Mutating a nanobody against an LprI-like protein from Neisseriaceae

The target is a lysozyme inhibitor LprI-like N-terminal domain-containing protein from Neisseriaceae: MQKKIYFLLLFISVNSFAGPGISNDEQLQQLEARYNQTKLQMNRIYHRMQRGMPANEFQWFSTVQRKWIDYRNANCRYYGRSATGQIECLENMNVTRIKEMQEILRNYQ

Starting nanobody, numbered sequentially along the chain: QVQLQESGGGLVQAGGSLRLSCAASGTYNKIKLAGWYRQAPGKQREWVAGITRDGFKIYADFVKGRFTISRDNAKNTVFLQMNSLKPEDTAVYYCNRVENDDNDFYRPWGKGTQVTVSS

In silico complex, binder last:
Amino acid sequence: MQKKIYFLLLFISVNSFAGPGISNDEQLQQLEARYNQTKLQMNRIYHRMQRGMPANEFQWFSTVQRKWIDYRNANCRYYGRSATGQIECLENMNVTRIKEMQEILRNYQ
Amino acid sequence: QVQLQESGGGLVQAGGSLRLSCAASGTYNKIKLAGWYRQAPGKQREWVAGITRDGFKIYADFVKGRFTISRDNAKNTVFLQMNSLKPEDTAVYYCNRVENDDNDFYRPWGKGTQVTVSS
């Protein structure tokens, strides 16, 4: 068996790709996509609240929401030993907040 | 430094169509989350539509299927196809990106693009 031919075949196969599973970059992209979807959903409910609430009450909610965003960011930074852990925390908190915001808006419908 | 530039506005008759574009400058810009907004004279700015990098889309209730948001990730460009336009759609249209974990109320606004729908 010729070393040269066997070595070339091995290099072509090995140099192409990592082993099975999704890469760290793909994992992060999937997590970012889920997180960004929750941000868009929260943005929609936020603007529905703006349209559906009295202006003074929405102004107060807007203040609360800014403080909640700061809290979310600080809380998820505490867990953020990895980019994936931080993003999962952000997503989970957004899902819960969306439900809370929907409940608040129901009181005006 | 990232800048977003709106274009594609103009004067159109009711029932007509326009396609708005939102182009990001530079090769370093990654638009992860983008939105279209509008503001008519004397009214508050209102959200119209949003799109994620992977193509997940949400629309404001008033859109009722008349507008379609889309994106070309290779060109860092986001579009708003506006069909069946009504005079009440007359407004300055703005785009904004939603990156770095803040809601849109932290981002500065551009100059926008004027859309005028005549009866």

All structures were computed, and changes in binding reflect how a predictive model judged each variant's interface, not measurements.

1. The design F56Q replaced a ring in the nanobody's CDR2 that packed against Q37 of the target. Predicted binding was weaker than for the starting sequence. The variant could not be placed reliably on the target, so its contacts are unknown, but a flexible, polar glutamine was probably a poor substitute for the flat face of phenylalanine.

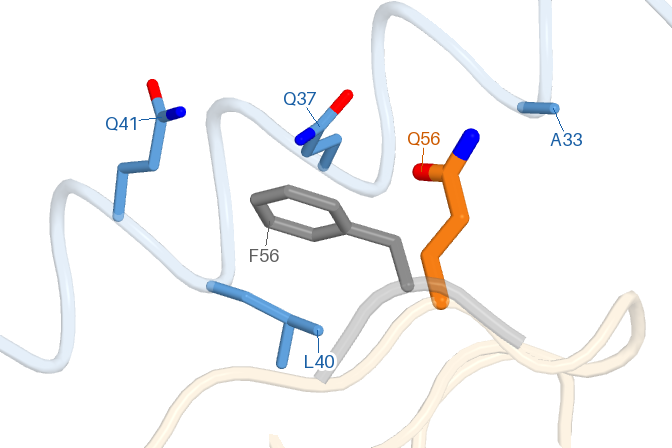
F56Q near target A33, Q37, L40 and Q41, with the old side chain in gray, the new one in orange and the target's residues in blue. Here and below, any dashes link polar atoms that lie close in one sampled model; the description keeps to bonds found in a majority of the models.

2. T52V/F105M changed two contact residues: T52 in CDR2 lay against target N36, Q37 and L40, and F105 in CDR3 against target Y46, R66 and I69. The modelled interaction got weaker. No dependable binding geometry emerged, and the loss could have come from removing the threonine hydroxyl, the phenyl ring or both.

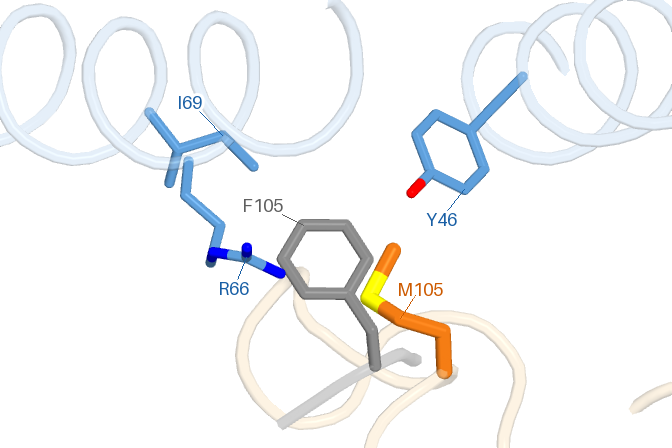
F105M with target Y46, R66 and I69.

3. G50V added a branched side chain in CDR2, where glycine only grazed target L40. This design was a much poorer predicted binder. Its position on the target was uncertain. Glycine allows a very close approach, and I suspect there was no room for valine here.

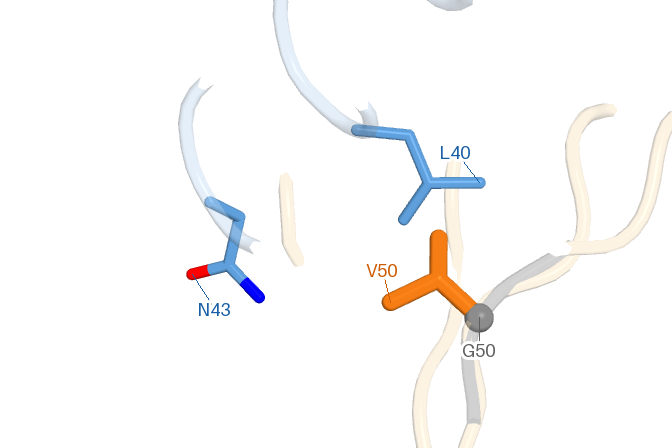
G50V overlaid on the parent's pose, beside target L40 and N43.

4. Y106R swapped out a CDR3 tyrosine that rested on target R66. Predicted binding was stronger, and this design became the parent sequence. The arginine no longer packed against R66 and made only a glancing contact with target D70. Attraction to that acidic residue may have helped, although no salt bridge was seen.

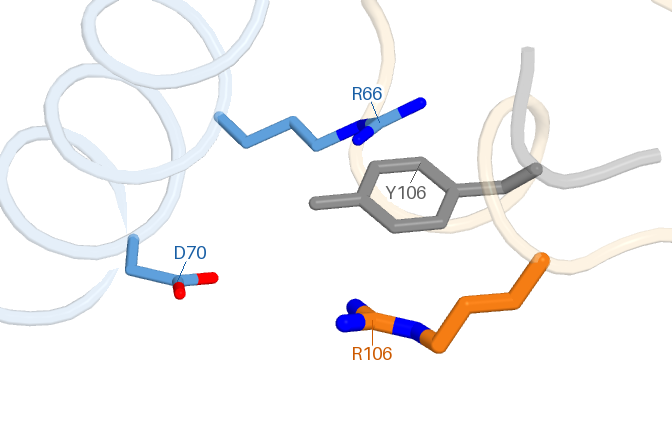
Y106R with target R66 and D70.

5. D54R/Y59W enlarged two CDR2 residues. D54 was lightly touching target A33 and Q37, and Y59 was just reaching target R44. The modelled interaction got much weaker, and no reliable pose was found. Either the charge reversal or the bulkier ring might have disturbed the loop, but the two effects could not be separated.

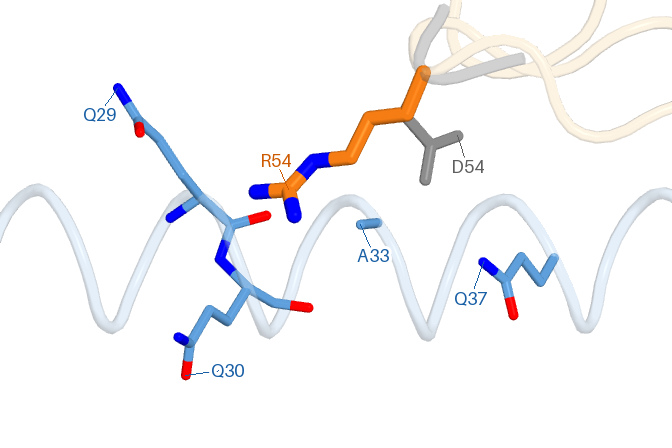
D54R superimposed on the parent's pose, near target Q29, Q30, A33 and Q37.

6. K57A/N100I combined a CDR2 lysine that had no consistent target contact with a CDR3 asparagine that brushed target M42, N43, I69 and R72. The result was a better predicted binder, and both mutations were carried forward. A57 still made no consistent contact, whereas I100 packed against target K39, M42 and I69, and the nanobody's F105 lost its packing on I69. A hydrophobic side chain suits methionine, isoleucine and the aliphatic stem of lysine, making N100I the likelier contributor, though it was not tested alone.

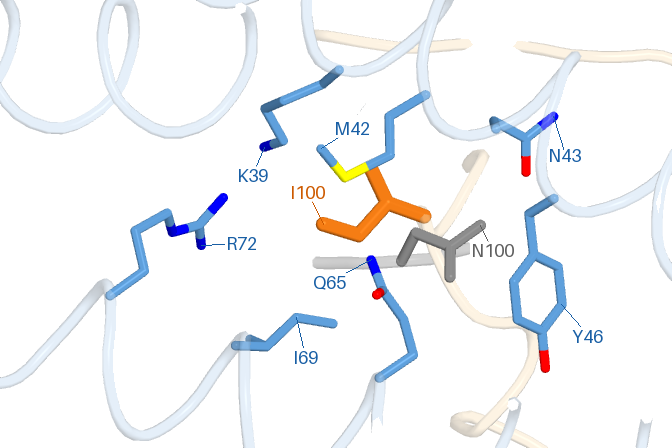
N100I among target K39, M42, N43, Y46, Q65, I69 and R72.

7. G50K put a long, charged side chain on the CDR2 glycine that skimmed target L40. Predicted binding was far weaker than for the parent sequence, and the model could not settle on a complex. Valine and lysine have little in common beyond being larger than glycine, so lack of space was the simplest explanation for both.

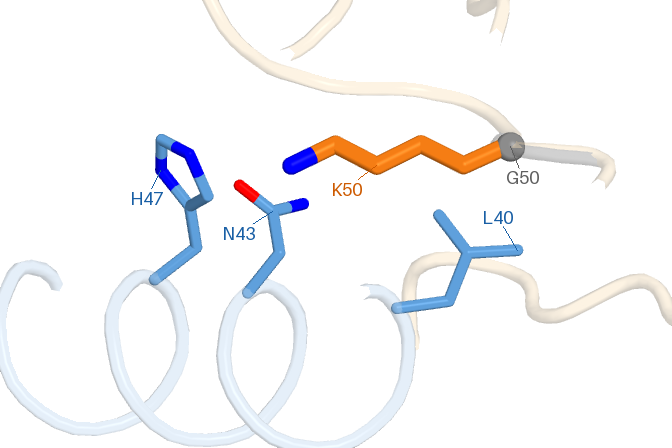
G50K laid over the parent's pose, with target L40, N43 and H47.

8. F56H/D102H introduced histidines at the CDR2 ring that lay on target Q37 and at a CDR3 aspartate in marginal contact with target Y46 and H47. The pair made a poorer predicted binder. H56 still packed on Q37, while H102 only grazed target I69. Elsewhere, target R44 lost its hydrogen bond to the nanobody's Y59 backbone and its salt bridge to framework residue D61. Those losses may explain the decline, but neither mutation could be singled out.

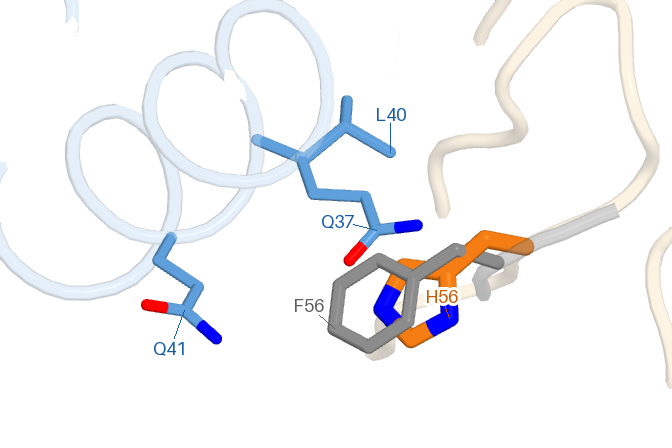
F56H beside target Q37, L40 and Q41.

9. F56L kept position 56 hydrophobic but removed the ring that contacted target Q37. The modelled interaction became much weaker. Leucine still packed on Q37, although the nanobody's T52 no longer did, a small change for so large a drop. Taken with the glutamine and histidine designs, this suggested that the site wanted the broad, nonpolar face of phenylalanine in particular.

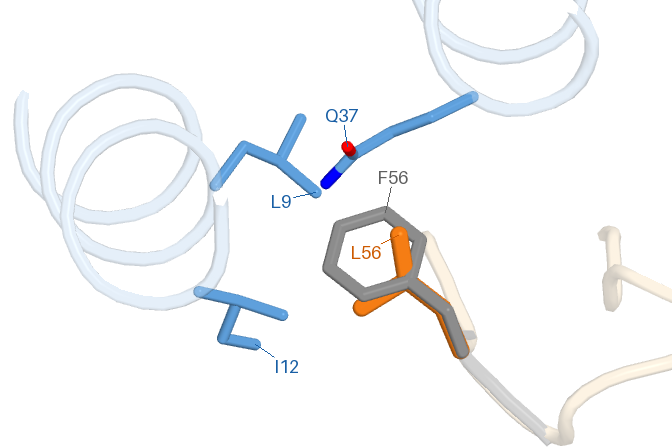
F56L with target L9, I12 and Q37, the parent nanobody superimposed on the variant's pose.

10. T52S/E99H trimmed the CDR2 threonine that packed on target N36, Q37 and L40, and replaced a CDR3 glutamate that just reached target N43. Predicted binding was essentially unchanged, and the parent sequence was kept. S52 only brushed N36 and L40, and H99 had no persistent contact. Unless the two mutations offset each other, neither the threonine methyl group nor the glutamate charge contributed much.

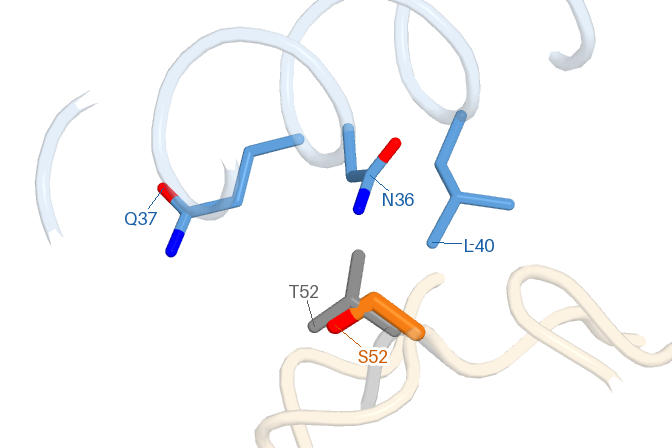
T52S with target N36, Q37 and L40.

11. I51L/I100D altered a CDR2 isoleucine in slight contact with target L40, together with the CDR3 isoleucine packed on target K39, M42 and I69. This was a far poorer predicted binder, with no trustworthy pose. Putting a carboxylate against M42 and I69 would carry a desolvation cost, which seemed the likelier cause, but I51L may have contributed too.

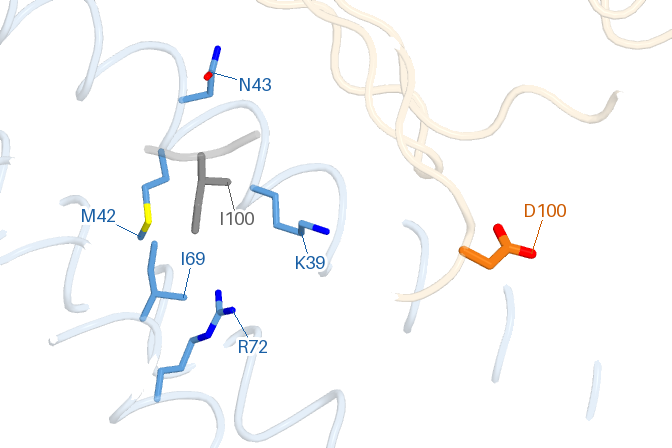
I100D overlaid on the parent's pose, among target K39, M42, N43, I69 and R72.

12. I51R changed only the CDR2 isoleucine that grazed target L40. Predicted binding was much weaker. The arginine grazed L40 just as before, and the nanobody even gained packing, from F56 on target L40 and from I100 on target Y46, so the contacts did not explain the result. Position 51 usually points into a nanobody's core, where a charge could unsettle CDR2.

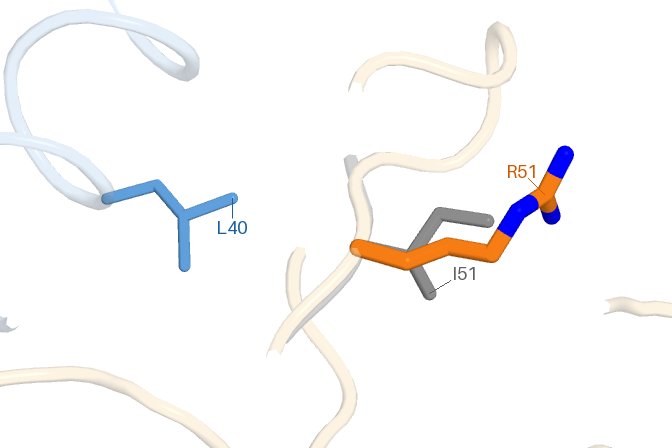
I51R near target L40.

13. D101L/F105G changed two CDR3 residues. D101 made only light contact with target Y46, S62, R66 and I69, and F105 by now had no steady contact at all. The modelled interaction got stronger, and this design became the parent sequence. G105 stayed out of steady contact, but L101 packed against target Y46, Q65, R66 and I69 and formed a backbone hydrogen bond to R66. The nanobody's I100 traded target K39 for Y46, and its framework residue F62 came to rest on target H47. Leucine probably suited this partly nonpolar patch better than aspartate, though glycine may also have helped by freeing the loop.

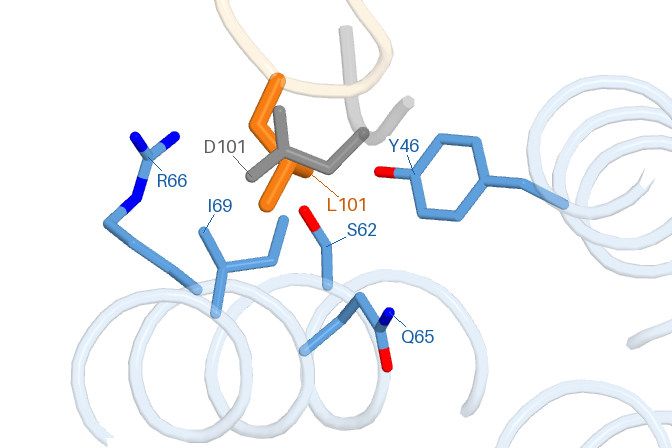
D101L with target Y46, S62, Q65, R66 and I69.

14. L101R replaced the leucine that sat among target Y46, Q65, R66 and I69 and hydrogen-bonded to R66 through the backbone. Predicted binding was far weaker, and the complex could not be modelled with confidence. Arginine would bring a positive charge next to R66 and cover the nonpolar surface poorly, consistent with a site that prefers leucine to either charge.

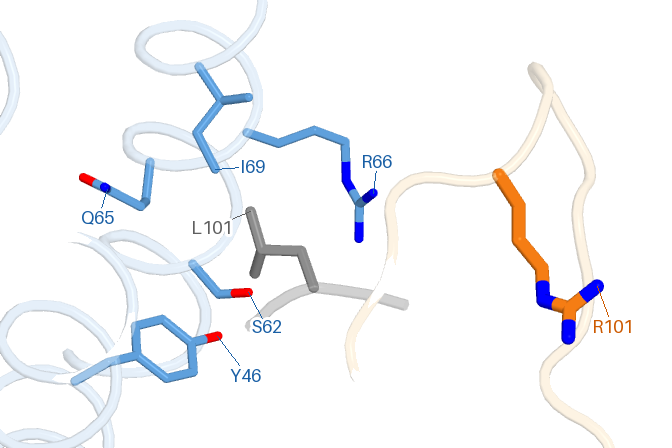
L101R superimposed on the parent's pose, with target Y46, S62, Q65, R66 and I69.

15. I100A shortened the CDR3 side chain that now packed on target M42, N43 and Y46. It gave a poorer predicted binder. Alanine kept N43 and Y46 but no longer packed on M42, and the nanobody's L101 lost its backbone hydrogen bond to target R66. The bulk of isoleucine apparently served both to reach the methionine and to steady the neighboring loop.

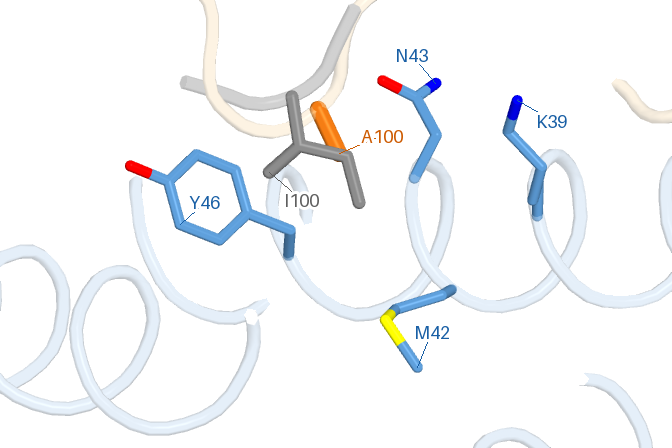
I100A beside target K39, M42, N43 and Y46.

16. D54S removed a CDR2 carboxylate that, in this parent sequence, hydrogen-bonded to target Q37. The modelled interaction stayed about the same, and the mutation was not kept. Serine merely brushed target A33. In CDR3, I100 shifted from target Y46 to K39, and L101 lost its backbone bond to target R66. The bond to Q37 seemed dispensable, and so did the one to R66, which leaves M42 packing as the better explanation for the I100A result.

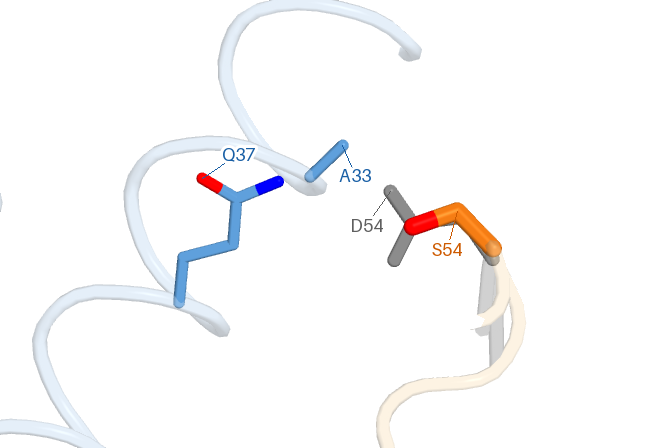
D54S with target A33 and Q37.

17. L33I moved the branch point of a CDR1 side chain that lay against target N36, K39 and L40. Predicted binding was stronger, and the mutation joined the parent sequence. I33 touched the same residues. The nanobody's K32 gained a salt bridge to target E32, while its T52 and V98 stopped packing on target L40. The stiffer, beta-branched residue may have seated CDR1 better, but these mixed changes gave no clear reason.

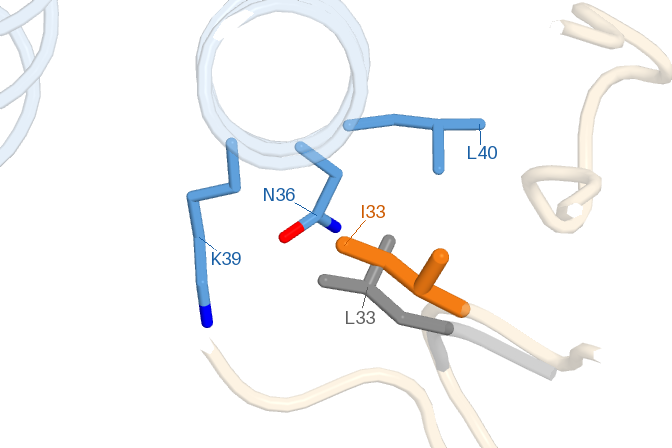
L33I against target N36, K39 and L40.

18. I58M placed an unbranched side chain in CDR2, where isoleucine packed on target L40, Q41 and R44. This design was a better predicted binder and became the parent sequence. Methionine kept the same partners, and the nanobody's F56 gained packing on L40, although the salt bridge from its K32 to target E32 disappeared. The flexible methionine plausibly fitted along the target helix and let the neighboring ring settle closer.

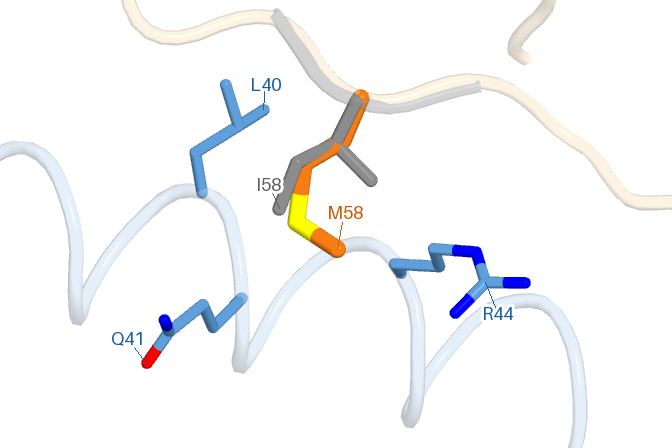
I58M with target L40, Q41 and R44.

19. M58G/I100F removed the CDR2 side chain lying on target L40, Q41 and R44, and enlarged the CDR3 residue packed on target M42, N43 and Y46. The modelled interaction got weaker, so the parent sequence stood. G58 barely reached L40, and F100 packed only on Y46. Both positions lost packing, and either could account for the decline.

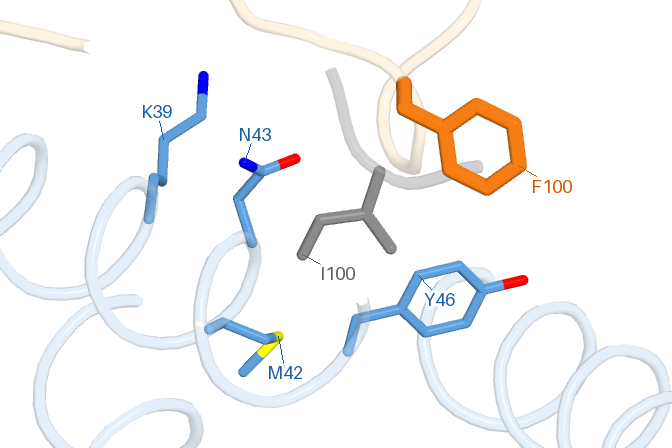
I100F with target K39, M42, N43 and Y46.

The best design was the one from step 18, which carried L33I/K57A/I58M/N100I/D101L/F105G/Y106R. It had a confidently modelled interface and was a much better predicted binder than the starting nanobody.

Final sequence: QVQLQESGGGLVQAGGSLRLSCAASGTYNKIKIAGWYRQAPGKQREWVAGITRDGFAMYADFVKGRFTISRDNAKNTVFLQMNSLKPEDTAVYYCNRVEILDNDGRRPWGKGTQVTVSS

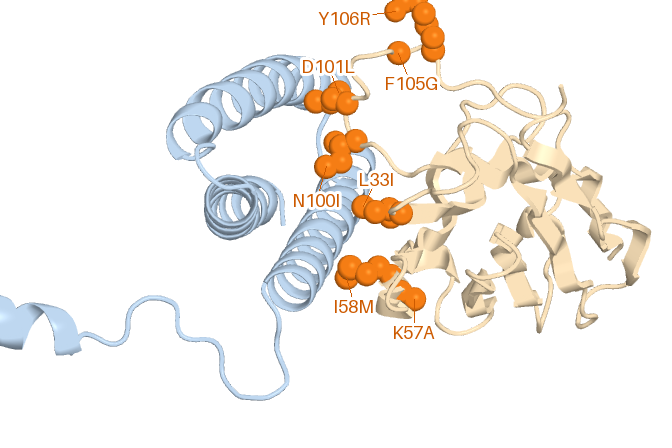
The whole final complex, with the target in pale blue, the nanobody in pale orange and the side chains that differ from the start as orange spheres.

For this target, the predictions favor nonpolar packing along two patches of its helical surface. On the first, target N36 to R44, they favor isoleucine at nanobody position 33, phenylalanine at 56 and methionine at 58, all converging on target L40. On the second, they favor medium-sized aliphatic residues in CDR3: I100 against target M42, N43 and Y46, and L101 against target Q65, R66 and I69. Arginine was preferred to tyrosine at nanobody position 106, near target D70.

The final model also used nanobody residues that were never varied. W47 packed on target N43, R44 and H47, and F62 on H47. The nanobody's E46 formed a salt bridge with target R51, and its D61 with target R44 and R48, so acidic residues appear well suited to that basic edge.

The predictions argue against adding a side chain at nanobody G50, putting arginine at 51, replacing the phenyl ring at 56, shrinking I100, or placing a charge at 101 and probably at 100. Serine at 54 was tolerated, as was serine at 52 alongside histidine at 99, but neither change improved predicted binding.